# Mutating a minibinder against bacterial translation initiation factor IF-3

Target, IF-3: MSAIAAQEPRLNEEITARECRLIGFDGEQMGIYPVVQAQRIADDEGLDLVEIAPMADPPVCRIMDYGKFKYDQAIKAKQARKNQSKIETKEMKFRPKIDVGDYTTKKKHVLRFLDGGNKVKITIMFRGREMAHPEQGLTILERLADDLKDVAVIENQPKMEGRNMHMLIAPLPSAVAAKKKKENEQKEEEGKADNA

Starting binder: SREERERRERIEGLRYHAGPQLELVEELLDRYDGTEEERRELEEFRDAVERAMANPNLREQEAQLLDIFVRGQALLVRVLDGAQRRQ

The two are predicted to dock like this:
């Protein structure tokens, strides 16, 4: 990792080059300027001269409000970390002899959790005589994994721990985008039919 | 941990480098009048930055941002040179 990659861009008096390709506040190309003159232009506008492409020859510098940019970037980074740290593992419990209605209801809850970006721990709870037939729990987990294969991935395969069998699933990164694209295509088709 | 904190600091620095470059790329795309190949390269740069910024895997994000920073400057200079000559 280079020292440049670990450091903020050079600003104002930190810029060591003698000349720069100057980009104005609104993105206009101003041409090649001595850095001293470019700095004066930035100062006159109450802005910063920022070396945005230091490896170029001459370096590319831009007139911008770096304090505001840095503040905005810090806010975005905080929100990304806060949203990331709110990802939870939800738990959904099934019985080995679950009926179709209850299965469907719980599957809808699992889908809702996955759509929210959460991992889901699927737990099959065995009781009494059910312990003699662990394959019934595996069948349910395999069915659920197959039902959800377009939106989730198995992170932990089914495993028996005591009287419970667990599987951990996580949302596929592209599943929400794929569903939104499909929904948008459906809406466009309906719109065309109405107009026709 | 110390390693994770240091990685987050390096990523923060890389974001400060990539951000102003991305802003310039978006402005260039808004008024681009050069070759289709260069337009595609600018679009790929923008998309790569956006994917890296959204990547929750910090090790991958760091590698992505470093690669973007190293490769992106040559692209920017080529595009700026072309645009300047066409003015």

The effect of each mutation was inferred from modelled structures, so structures and outcomes alike are computed rather than measured.

## 1. Leu66Ile

In the Leu66Ile mutant, the predicted bond with the target was about as strong as in the starting design, which remained the current lead. Leu66, in the binder's third helix, rested against target Met1, whereas isoleucine only grazed it. Close packing there apparently mattered little.

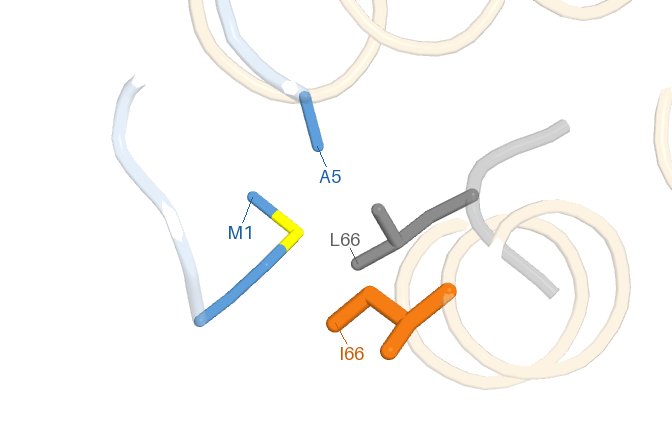
Leu66Ile near target Met1 and Ala5, with the old side chain in gray, the new one in orange and target residues in blue. In every panel, a dashed line is a polar contact in that particular model; the text counts only contacts that most of the models share.

## 2. Pro20Arg

Predicted affinity for the Pro20Arg mutant fell sharply. Pro20, in the binder's first helix, sat against target Ile52, Met64 and Phe69. The mutant could not be placed reliably, but a long, charged side chain was probably a poor match for this hydrophobic patch.

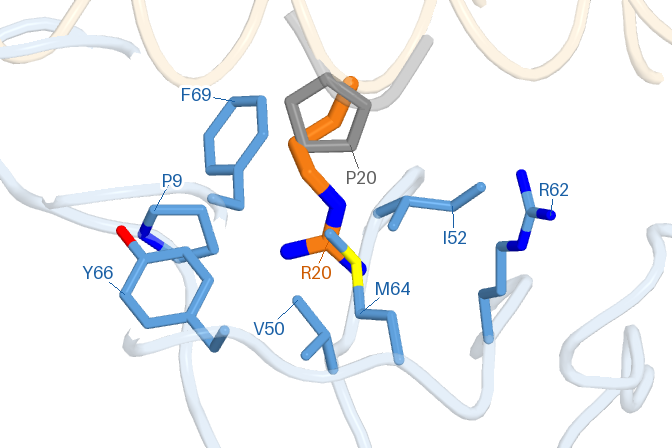
Pro20Arg laid onto the earlier pose, near target residues including Ile52, Met64 and Phe69.

## 3. Gln73Trp

Gln73Trp was likely a setback. Binder Gln73, in the third helix, touched target Ala53 and Met55 and hydrogen-bonded to the Met55 backbone. The model found no dependable pose with tryptophan, whose rigid rings may have been unable to reproduce that bond.

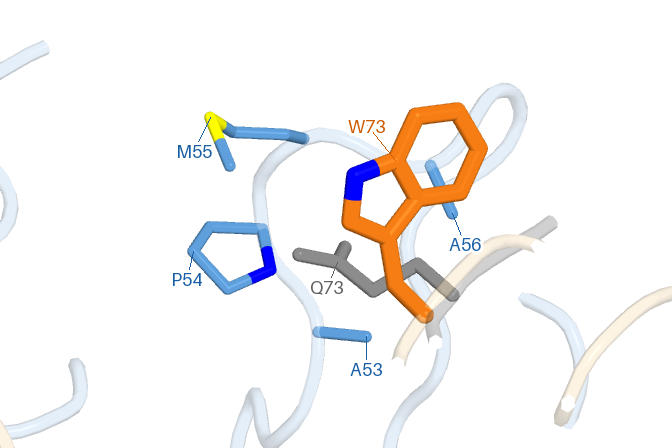
Gln73Trp beside target Ala53, Pro54, Met55 and Ala56.

## 4. Leu80His

The Leu80His mutant was classified as strongly affinity-reducing in the prediction. Leu80, late in the binder's third helix, lay against target Arg21, Ile23, Gln29 and Val60, and its backbone hydrogen-bonded to Gln29. The mutant's placement was uncertain. Polar histidine presumably made a poor cover for the nonpolar Ile23 and Val60.

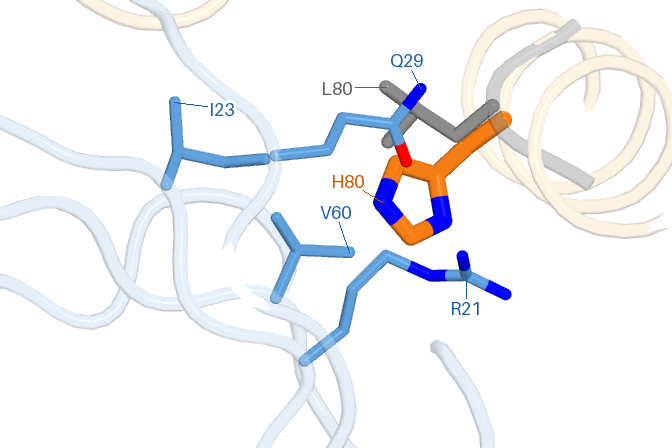
Leu80His laid onto the earlier pose, with target Arg21, Ile23, Gln29 and Val60.

## 5. Gln73Phe

With Gln73Phe swapped in, the design ended up a much weaker predicted binder. No reliable pose emerged. Phenylalanine has no side-chain group to replace glutamine's hydrogen bond to the target's Met55 backbone, which may explain the loss.

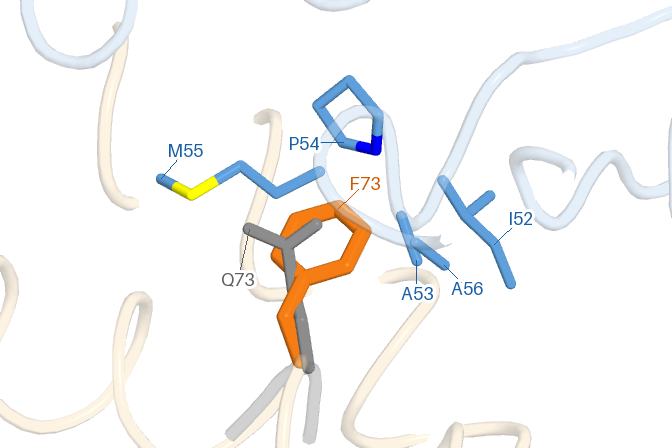
Gln73Phe laid onto the earlier pose, beside target Ile52 through Ala56.

## 6. Asp81Ser

In the Asp81Ser mutant, the binder's predicted hold on the target was far weaker. Asp81, in the third helix, formed a salt bridge with target Arg21. The mutant's pose was unresolved, but short, neutral serine cannot form such a bridge, suggesting that the charge pair mattered.

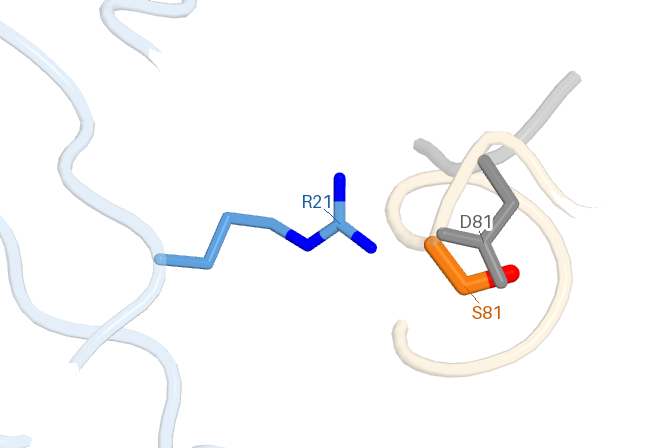
Asp81Ser laid onto the earlier pose, opposite target Arg21.

## 7. Pro20Trp

The modelled bond with the target was far weaker in the Pro20Trp mutant than in the current lead. The model could not settle on a pose. Although largely hydrophobic, tryptophan was probably too bulky for proline's place against target Ile52, Met64 and Phe69.

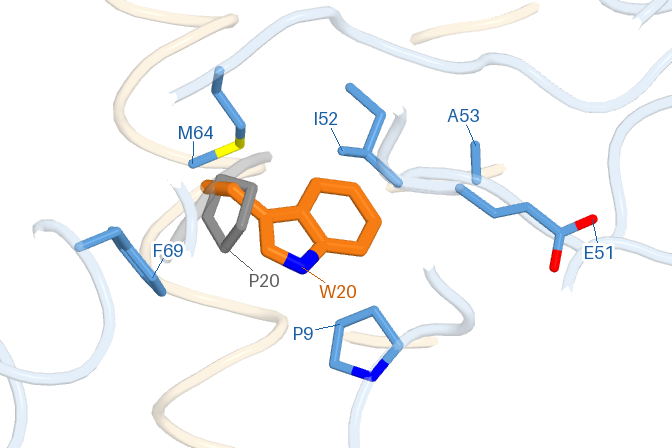
Pro20Trp laid onto the earlier pose, near target residues including Pro9, Ile52, Met64 and Phe69.

## 8. Leu80Phe

Predicted affinity for the Leu80Phe mutant stayed about the same, and the mutation was not kept. Phenylalanine retained leucine's packing on target Arg21, Ile23 and Gln29, but lost Val60 and the backbone hydrogen bond. Elsewhere, binder His17 gained target Ala5, while binder Phe69 left target Ile4. Since this ring was tolerated, histidine's trouble was more likely polarity than size.

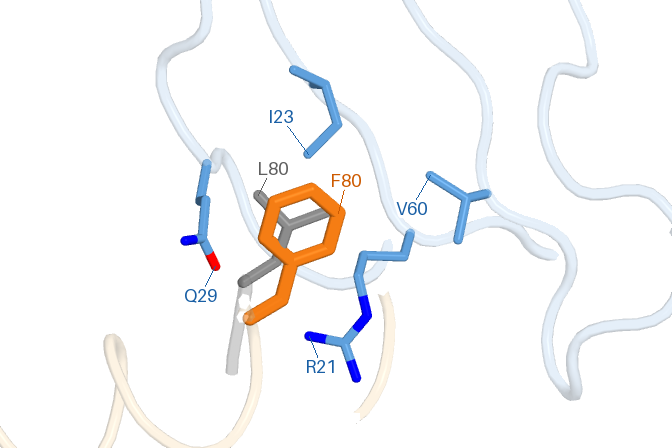
Leu80Phe with the old binder laid onto the new pose, beside target Arg21, Ile23, Gln29 and Val60.

## 9. Tyr16Asp

Tyr16Asp was likely a major setback. Tyr16, in the binder's first helix, lay against target Glu8, Lys70 and Gln73. The mutant gave no trustworthy pose. Aspartate removed a broad packing surface and may also have been repelled by Glu8.

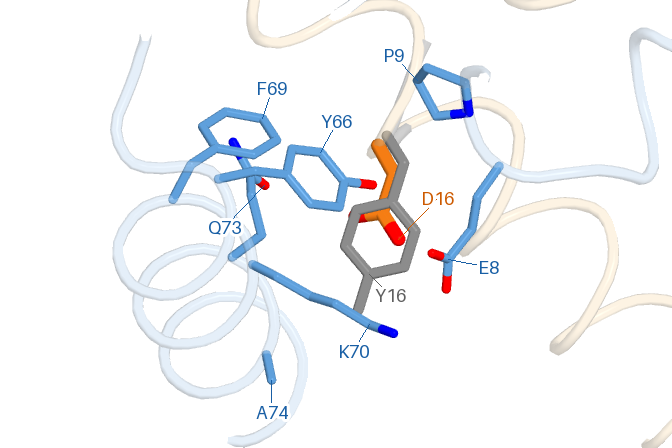
Tyr16Asp laid onto the earlier pose, near target residues including Glu8, Lys70 and Gln73.

## 10. Gln73Ile

The prediction classed Gln73Ile as strongly affinity-reducing. Again the pose was uncertain. Isoleucine is far smaller than tryptophan, so bulk alone seemed an unlikely explanation at this binder position. All three replacements lacked glutamine's amide, pointing to the hydrogen bond with the target's Met55 backbone.

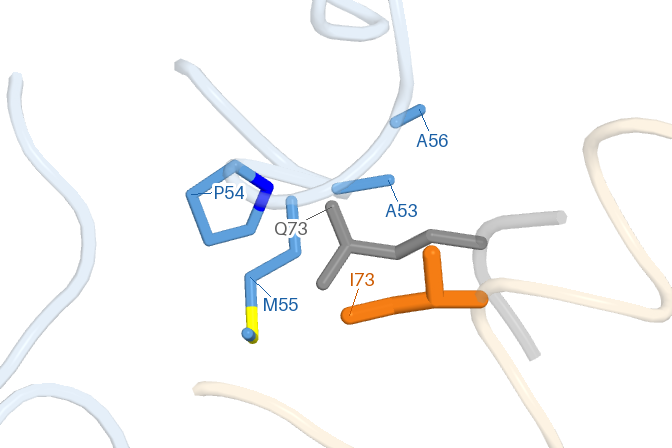
Gln73Ile beside target Ala53, Pro54, Met55 and Ala56.

## 11. Leu24Asn

Swapping in Leu24Asn left a much weaker predicted binder. Leu24, in the first helix, only brushed target Ile23, Ile52 and Arg62, and the mutant could not be positioned reliably. Such light contacts did not explain so large a loss. Asparagine may have destabilized the helix or been costly to shield from water.

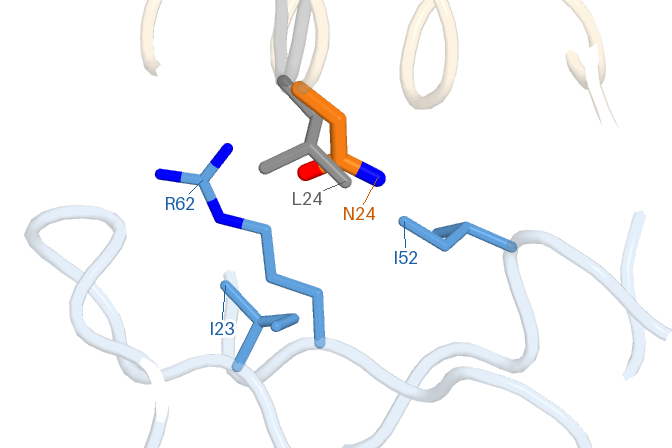
Leu24Asn laid onto the earlier pose, near target Ile23, Ile52 and Arg62.

## 12. Gln21Leu

In the Gln21Leu mutant, the binder's predicted hold on the target was far stronger, and it became the current lead. Gln21, in the first helix, had hydrogen-bonded to the backbone of target Ile52. Leucine packed against that residue instead, and binder Val70 gained contact with target Met55. A nonpolar side chain apparently suited this spot better, since a hydrogen bond does not always repay the cost of removing a polar group from water.

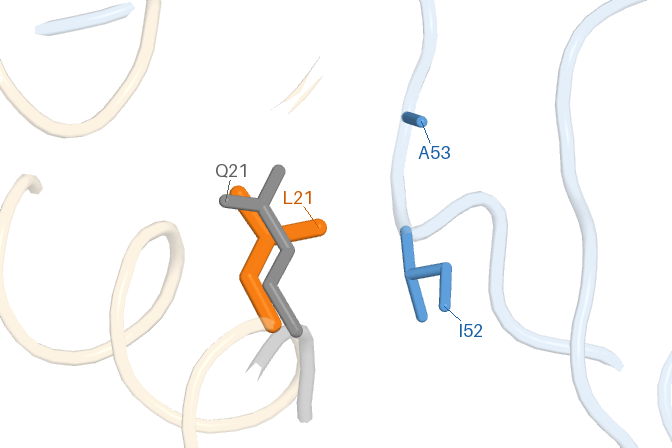
Gln21Leu beside target Ile52 and Ala53.

## 13. Pro20Leu

With Pro20Leu added, the predicted bond with the target was far stronger than in the current lead, and this double mutant took its place. In the Leu21 background, proline touched target Ile52 and Phe69. Leucine kept these and also reached Pro9, Val50 and Met64. Binder Tyr16 gained target Pro9 and Phe69, and binder Phe69 gained target Ala5, while binder His17 lost its packing on target Ile4.

Leucine probably filled the hydrophobic patch without arginine's charge or tryptophan's bulk. Replacing proline may also have steadied the helix.

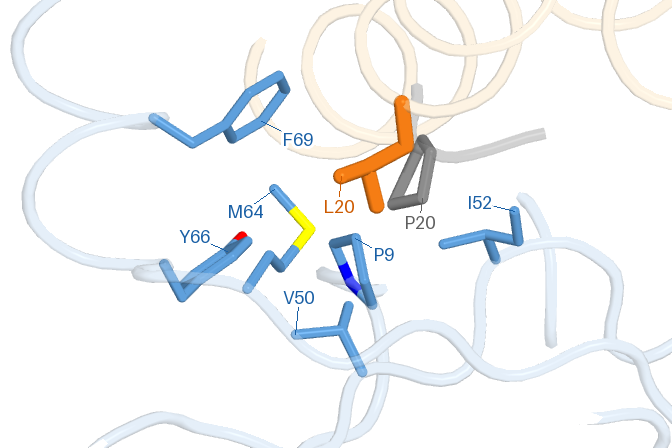
Pro20Leu among target Pro9, Val50, Ile52, Met64, Tyr66 and Phe69.

## 14. Gln84Lys

Predicted affinity for the Gln84Lys mutant was essentially unchanged, so the current lead stood. Near the end of the binder's third helix, glutamine and lysine alike only skimmed target Gln29. The added charge seemed to find no partner.

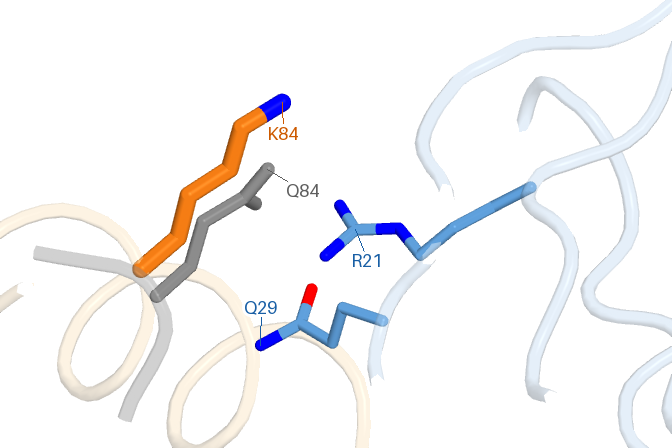
Gln84Lys near target Arg21 and Gln29.

## 15. Glu60Tyr

Glu60Tyr was likely a wash and was not carried forward. Glu60, in the binder's third helix, had no consistent target contact, whereas tyrosine packed against target Asp115 and hydrogen-bonded to it. Binder Pro56 also gained target Ile87, but binder Arg31 lost its hydrogen bond to the target's Gly27 backbone. These changes may have cancelled out, or the new contacts may have been too peripheral to matter.

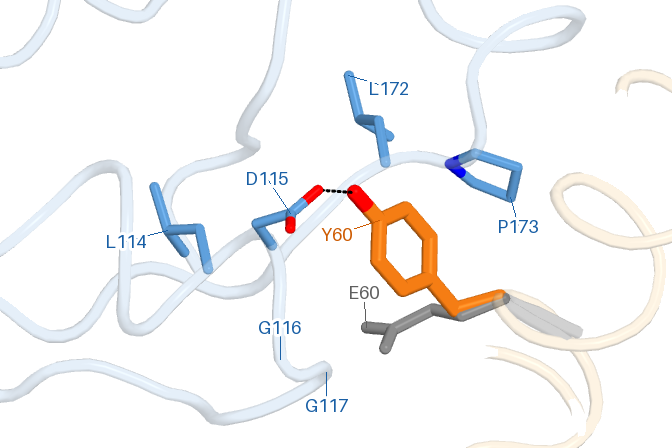
Glu60Tyr with the old binder laid onto the new pose, near target Asp115 and its neighbours.

## 16. Leu20Phe

The Leu20Phe mutant was classified as strongly affinity-reducing in the prediction and was set aside. Phenylalanine kept all of leucine's contacts and added target Tyr66, while binder His17 gained target Pro54 and binder Phe69 gained target Met55. However, binder Tyr16 lost target Glu8, and His17 lost both its packing on target Ala5 and its hydrogen bond to the target's Gln7 backbone. The larger ring seemed to dislodge its neighbours, consistent with the size limit suggested by tryptophan.

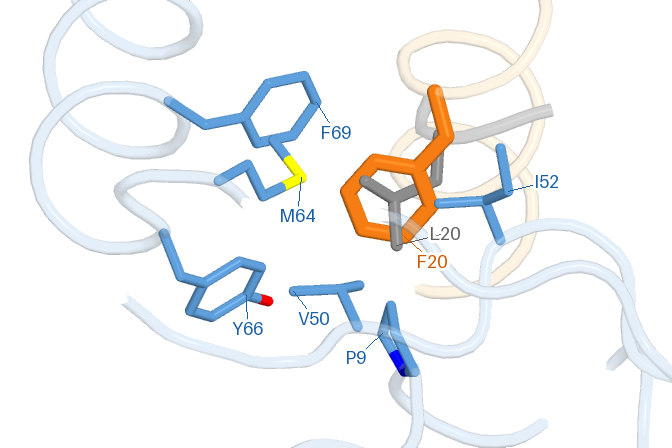
Leu20Phe among target Pro9, Val50, Ile52, Met64, Tyr66 and Phe69.

## The final design

The best design carried Pro20Leu and Gln21Leu. Its interface was modelled with confidence, and its predicted binding far exceeded that of the start.

Final binder: SREERERRERIEGLRYHAGLLLELVEELLDRYDGTEEERRELEEFRDAVERAMANPNLREQEAQLLDIFVRGQALLVRVLDGAQRRQ

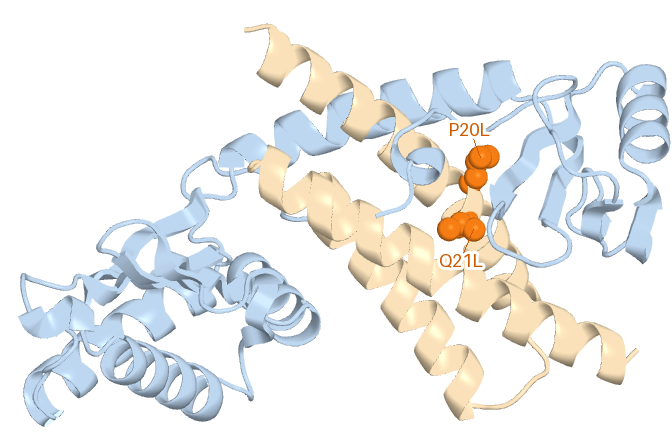
The final complex, with the target in pale blue, the binder in pale orange and the mutated side chains as orange spheres.

## What this target wants from a binder

The predictions favored a medium-sized aliphatic side chain at binder position 20, covering target Pro9, Val50, Ile52, Met64 and Phe69. They also favored leucine at 21, although its packing on Ile52 was not evident in the final model, leaving the reason uncertain. Binder Tyr16 offered broad packing, Leu24 was worth retaining, and position 80 accepted leucine or phenylalanine against target Ile23.

The favored polar residues had specific partners: binder Gln73 with the target's Met55 backbone, and binder Asp81 with target Arg21. Binder His17, bonded to the backbone of target Ile4 and Gln7, and binder Glu27, paired with target Arg62, also featured in the final interface but were never mutated.

The mutations tried at binder positions 60, 66 and 84 made little difference. The predictions argued against arginine or aromatic rings at 20, aspartate at 16, asparagine at 24, histidine at 80, hydrophobic replacements at 73 and removing the charge at 81.